# Mutating a minibinder against a DUF3168 domain-containing protein

Target, a DUF3168 domain-containing protein: MASIYNDIRAALENKLANTANLPTGIAYENVSFSPTTGTSYLQTNFLPTLRRPAVRGLNPQQRYDGVFVVTAYTPEGNGPAAADSLANTILEAFEATTKISYSGDETITVSIDYAERQQGFLDAPWYYVPINIGWYVYNN

Starting design, a 68-residue minibinder: SREEILREYLETLREGVAAFLKRYRKIKRDPRYPSQHRDYLAEVFFRSFLRQLRQFREEFEEEMRRAQ

The predicted pose of the binder on its target:
Amino acid sequence: MASIYNDIRAALENKLANTANLPTGIAYENVSFSPTTGTSYLQTNFLPTLRRPAVRGLNPQQRYDGVFVVTAYTPEGNGPAAADSLANTILEAFEATTKISYSGDETITVSIDYAERQQGFLDAPWYYVPINIGWYVYNN
Amino acid sequence: SREEILREYLETLREGVAAFLKRYRKIKRDPRYPSQHRDYLAEVFFRSFLRQLRQFREEFEEEMRRAQ
């Protein structure tokens, strides 16, 4: 039980970390990270929502759902182009129907249901754009 | 049986709501983030949870239609 959520988180974080053309600085949950002013970085949040019995044709599996939020931080005051570029890269990496195979305690497949960019926000000295990534996993 | 399907549905809902509320409160209290970011994450989490409840209800209704 606890290992399935650890494996899902790892699958999503590894996919993000291995995506080209993104900042190497990633502020993972519960990990110290000190951003350098003027240098873009990413922040992640892993939010499982529901576990339920699988329906029709997926017996005896459970279905796990959740959202993975990736927030792109870029320096304020230079227009939105840098954030737009990072957001597009993340949207492509987590495009709906993407499947992410991961082998932790067991092999799982994380399926991407949707990836949606949100509006940008100012939080000086940053401009940030969240991307919401809906995921699900079928597992025994 | 229809009774078994209903019981499983109601138990899953009860467990799901309890787990949701526990995590929702943790998000709203997390000192690592600014308050507006906490509010944003809580809103995303709530909307995502509601989306999954709706889908689960649709699955339940389909199972009930097939159980005779």

The site lay mostly on the target's strands, where hydrophobic L47, V67 and V69 sat among polar and charged residues such as N45, R52, D65 and D113. The binder's second helix supplied most contacts, helped by the first helix and the connecting loop. All structures and binding effects described here were computed, not measured in a laboratory.

Each step mutated the current lead, initially the starting design, and was compared with it.

## 1. Y33Q, Q36L, E59K and E62A

With Y33Q in the loop and Q36L, E59K and E62A in helix 2, predicted binding was much weaker. Binder Y33 had rested on target Q43 and hydrogen-bonded to N45; glutamine only hydrogen-bonded to Q43. Lysine at 59 exchanged a salt bridge with target R52 for backbone hydrogen bonds to P53 and A54. The other positions made little contact. No single mutation could be blamed, and all were discarded.

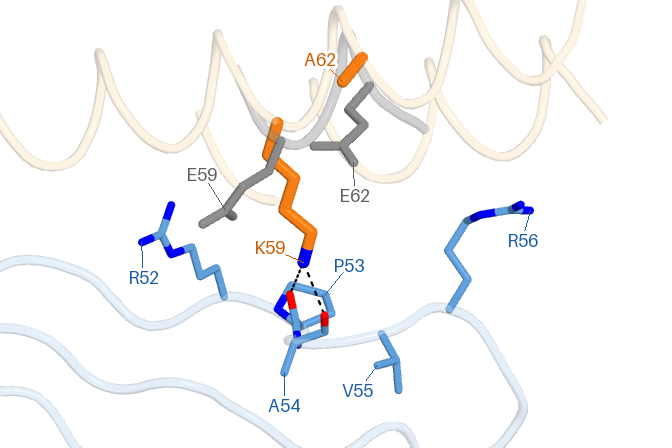
E59K and E62A near target R52, P53 and A54, with old side chains gray, new ones orange and target residues blue. Here and below, any dashes link polar atoms that lie close in one sampled model; the description keeps to bonds found in a majority of the models.

## 2. F56W

F56W, in helix 2, was predicted to be strongly deleterious. The phenylalanine had lain against target R52 and P53, but the tryptophan variant could not be placed reliably on the target. The larger ring may not have fitted, although no dependable contacts were available to check this. Phenylalanine stayed.

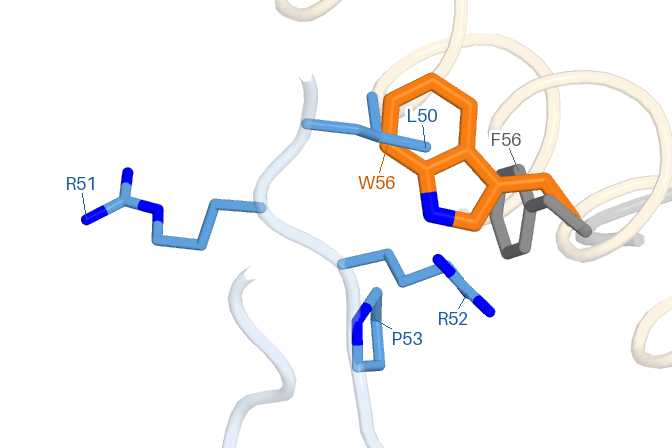
F56W, laid onto the earlier design's pose, with target L50, R51, R52 and P53.

## 3. Y40H

Y40H, also in helix 2, was predicted to be neutral. Tyrosine had touched target Q118 and P130 and hydrogen-bonded to N132, whereas the smaller histidine reached only P130. Binder R23 also lost its contacts. The tyrosine's extra interactions apparently added little, but the current lead was left unchanged.

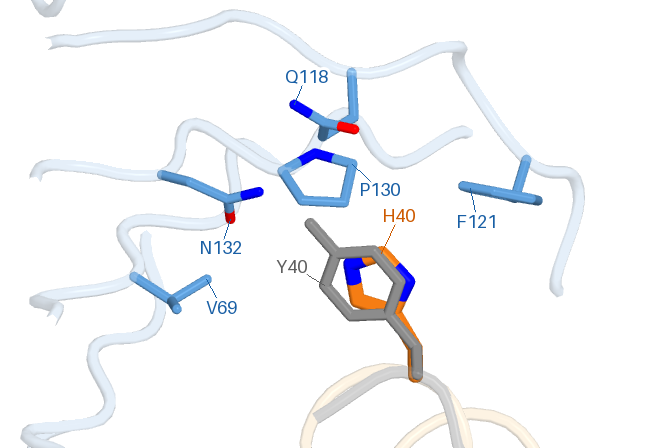
Y40H with target Q118, P130 and N132.

## 4. Q52S

The helix 2 variant Q52S was expected to be a stronger binder. Serine preserved glutamine's packing against target L50 and D65, and replaced a hydrogen bond to target R52 with bonds to T49 and D65. Nearby, binder Q55 gained a hydrogen bond to target R63, and binder F56 met target L50. A shorter side chain may have let the helix settle more snugly. This became the current lead.

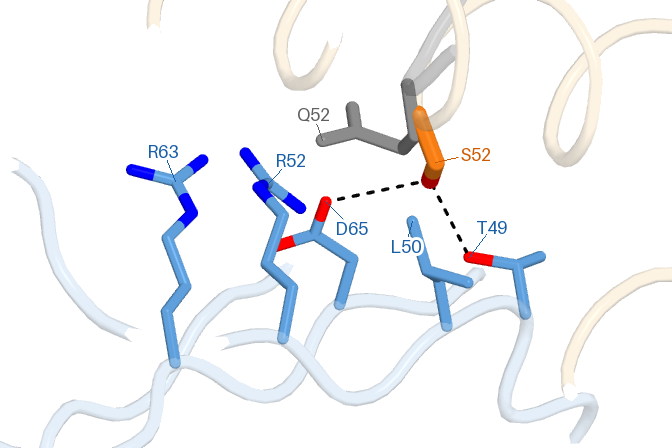
Q52S with target T49, L50, R52 and D65.

## 5. E59R

Predicted binding was much weaker after E59R in helix 2. Arginine kept the contact with target V55 and hydrogen-bonded to the backbone of A54, but the salt bridge to target R52 was gone. A bulky guanidinium group may have been awkward in this arginine-rich region, though the contacts did not establish the cause. Glutamate was retained.

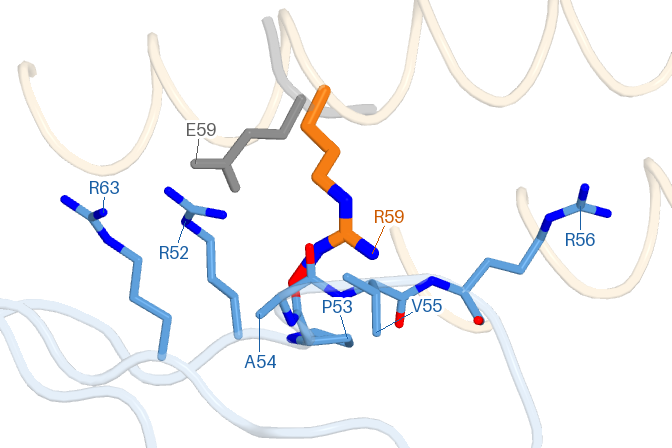
E59R with target R52, A54, V55 and R56.

## 6. R23G, L41K, F45M and R51K

Combining R23G in helix 1 with L41K, F45M and R51K in helix 2 was predicted to be highly deleterious. Glycine removed a hydrogen bond to the backbone of target F46. Lysine at 41 hydrogen-bonded to target Q43 and N45 but gave up leucine's contact with V69. Methionine only grazed target L47 and T49, where phenylalanine had packed, and lysine at 51 kept the salt bridge to target D113 while losing Y114. Poorer hydrophobic packing was a plausible cause, and the set was dropped.

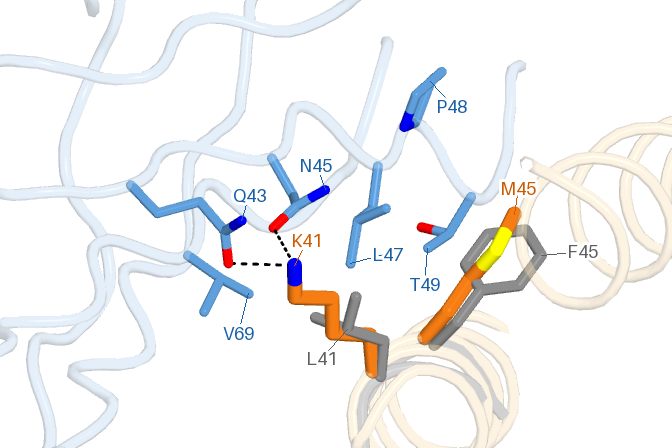
L41K and F45M with target Q43, N45, L47, T49 and V69.

## 7. H37M

H37M, early in helix 2, was predicted to be beneficial. Histidine had touched target T71 and hydrogen-bonded to Y73. Methionine instead lay against target Y128, while binder Q36 gained contact with target F121. Flexible, nonpolar methionine often packs well on aromatic rings, which may have outweighed the lost hydrogen bond. The mutation joined the current lead.

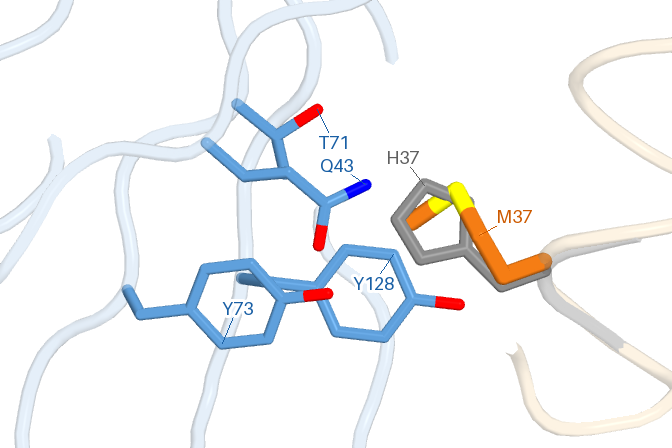
H37M with target T71, Y73 and Y128.

## 8. P34I

The loop variant P34I was expected to be a weaker binder. Proline had only brushed target D123, while isoleucine pressed against it, and binder E63 lost contact with target R56. A hydrocarbon is a poor partner for a carboxylate, and removing proline may also have loosened the loop. Proline remained.

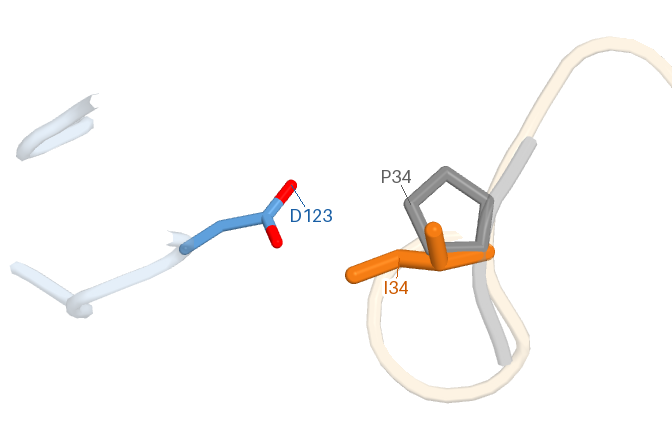
P34I with target D123.

## 9. R51K

Tested alone, R51K in helix 2 left predicted binding about the same. Lysine preserved the salt bridge to target D113, but arginine's packing on target Y114 disappeared, as did the hydrogen bond from binder S48 to that tyrosine. Those contacts seemed dispensable, and R51K alone was unlikely to explain step 6. Arginine stayed.

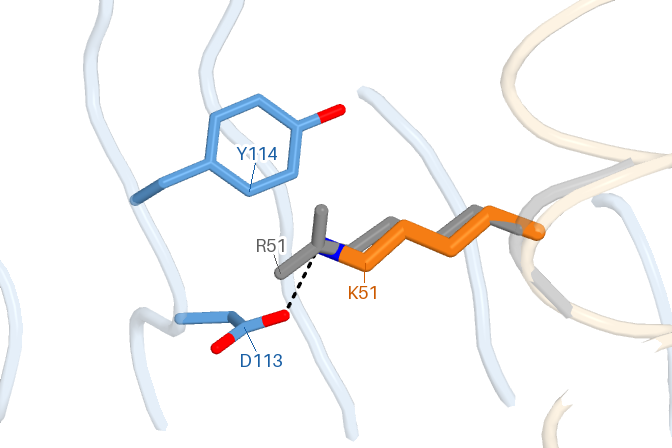
R51K with target D113 and Y114.

## 10. R32A, S35Q, F45L and S48G

Predicted binding was stronger with R32A in the loop and S35Q, F45L and S48G in helix 2. Positions 32 and 35 had little or no target contact. Leucine at 45 kept target L47 but released T49, and glycine at 48 lost serine's hydrogen bond to Y114 and most of its contact with V67. Meanwhile binder V44 reached target L47, and binder E15 formed a salt bridge with target R51. Smaller side chains may have allowed a better fit, but no mutation could be credited separately. All four were carried forward.

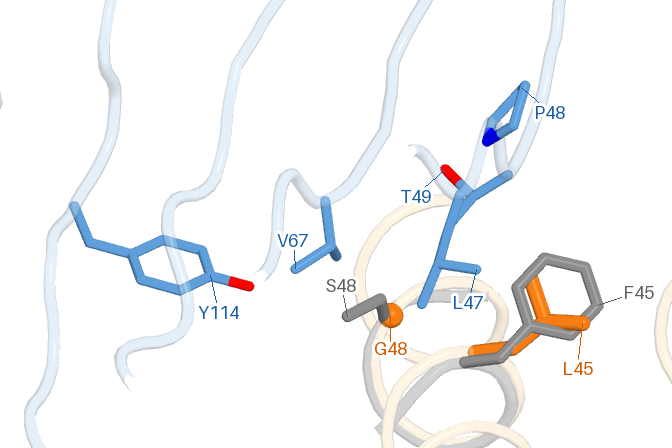
F45L and S48G with target L47, T49, V67 and Y114.

## 11. Q36M

Q36M, in helix 2, was predicted to be neutral. Methionine packed against target F121 as glutamine had, but the hydrogen bond to target Y128 was lost. Either that bond contributed little or the more hydrophobic side chain compensated. The current lead kept glutamine.

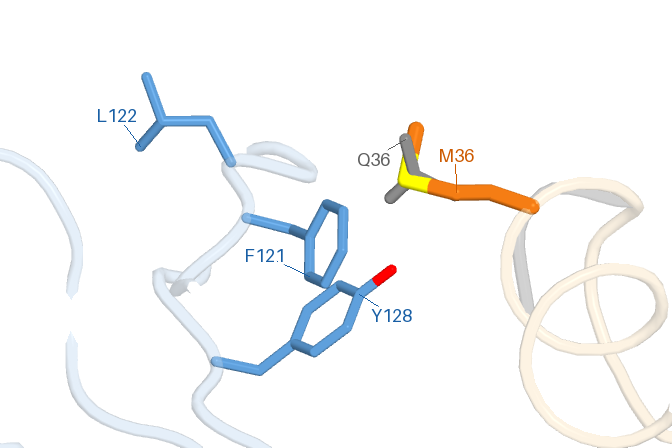
Q36M with target F121, L122 and Y128.

## 12. G16V, R23M, R51I and S52K

With G16V and R23M in helix 1 and R51I and S52K in helix 2, the design was expected to be a far weaker binder. Valine gained packing on target L50, while methionine lost the hydrogen bond to the backbone of P48. Isoleucine kept target Y114 but forfeited the salt bridge to D113. Lysine at 52 paired with target D65 and D113, yet sat close to positively charged R63. Crowding or repulsion there may have offset the new salt bridges, though the causes could not be separated. None of the mutations was kept.

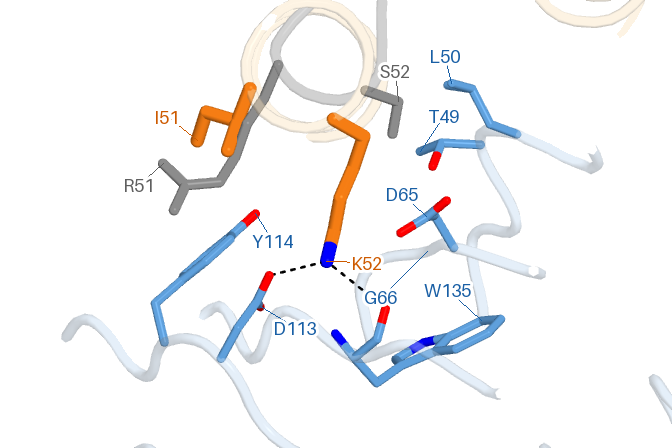
S52K and R51I with target L50, D65, D113 and Y114.

## 13. Y40L, S52V, L53I and R66D

Together, Y40L, S52V, L53I and R66D in helix 2 barely changed predicted binding. Leucine at 40 kept target P130 and traded Q118 and N132 for F121. Valine at 52 retained serine's packing without its hydrogen bonds, isoleucine at 53 leaned more firmly on target L50, and position 66 stayed clear of the target. Binder R51 switched its salt bridge from target D113 to E116. Gains and losses may have cancelled, and the current lead stood.

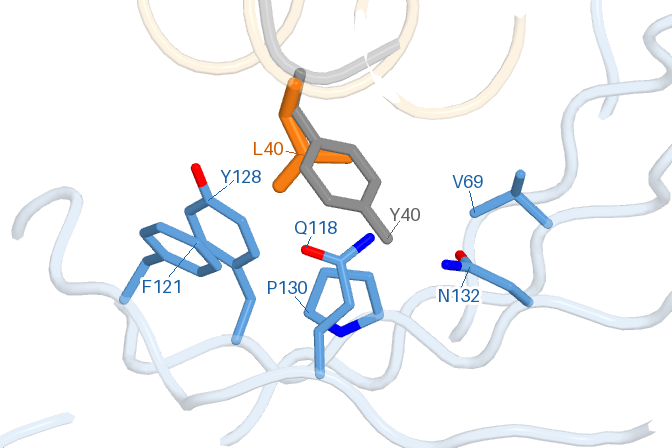
Y40L with target Q118, F121, P130 and N132.

## 14. E59K

On its own, E59K in helix 2 was predicted to be neutral. The salt bridge to target R52 vanished, and lysine only skimmed R52 and A54. Charge reversal therefore could not by itself account for step 5. The side chain or the intervening mutations may have mattered, but the contacts did not settle which. Glutamate stayed.

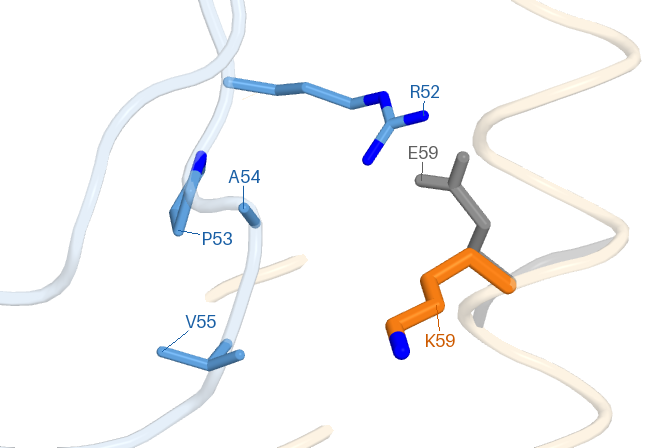
E59K with target R52, P53, A54 and V55.

## 15. I27F, Q36M, V44D and F56V

I27F in helix 1, with Q36M, V44D and F56V in helix 2, made predicted binding much weaker. No trustworthy bound arrangement emerged. Binder V44 had nestled against target L47, V67 and N132, where burying aspartate's charge would probably be costly. Binder F56 had covered target L50 and R52, a surface valine might not span, while binder I27 had been peripheral. Only Q36M had been tested alone, with a neutral prediction. The set was discarded.

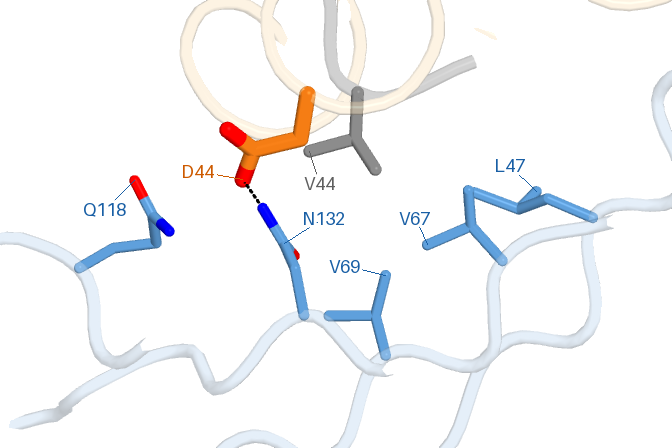
V44D with target L47, V67, V69 and N132.

## 16. T12N

Predicted binding was essentially unchanged by T12N in helix 1. The contact moved from target R52 to P53, while binder E8 lost P53 and binder Q36 lost target F121. This edge of the interface seemed to accept either small polar residue. Threonine was retained.

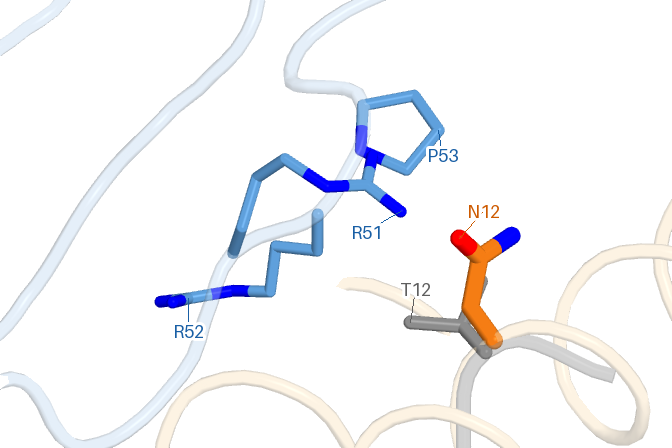
T12N with target R51, R52 and P53.

## The final design

The best design came from step 10 and carried R32A, S35Q, H37M, F45L, S48G and Q52S. It was expected to be a much stronger binder than the starting design, and its interface was modelled with confidence.

Final sequence: SREEILREYLETLREGVAAFLKRYRKIKRDPAYPQQMRDYLAEVLFRGFLRSLRQFREEFEEEMRRAQ

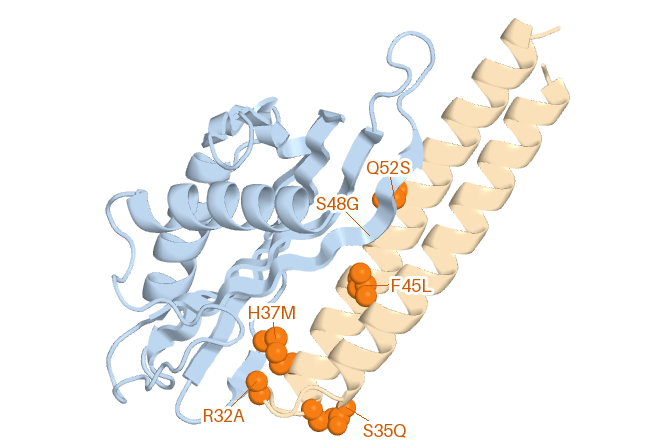
The whole final complex, with the target pale blue, the binder pale orange and side chains that differ from the start as orange spheres.

## What this target wants from a binder

The predictions favored a hydrophobic face on helix 2, with binder L41, V44 and L45 covering target V69, V67 and L47, and small glycine at 48 alongside. Support for these choices came from contacts and combined mutations. The clearest single predicted gains were methionine at 37, against target Y128, and serine at 52, beside target T49 and D65. Phenylalanine at 56, against target L50 and R52, and proline at 34 each outscored the one replacement tested alone.

Around this core, the predictions favored keeping a basic residue at 51, near target D113, and the polar contacts of binder R23 and Y33, although their individual worth remained uncertain. Binder positions 12, 36 and 40 tolerated the single substitutions tried, and position 59 accepted glutamate or lysine.

The predictions argued against tryptophan at 56, arginine at 59 and isoleucine at 34. More tentatively, since these appeared only in combinations, they discouraged charged side chains at 41 and 44 and a long, positive one at 52.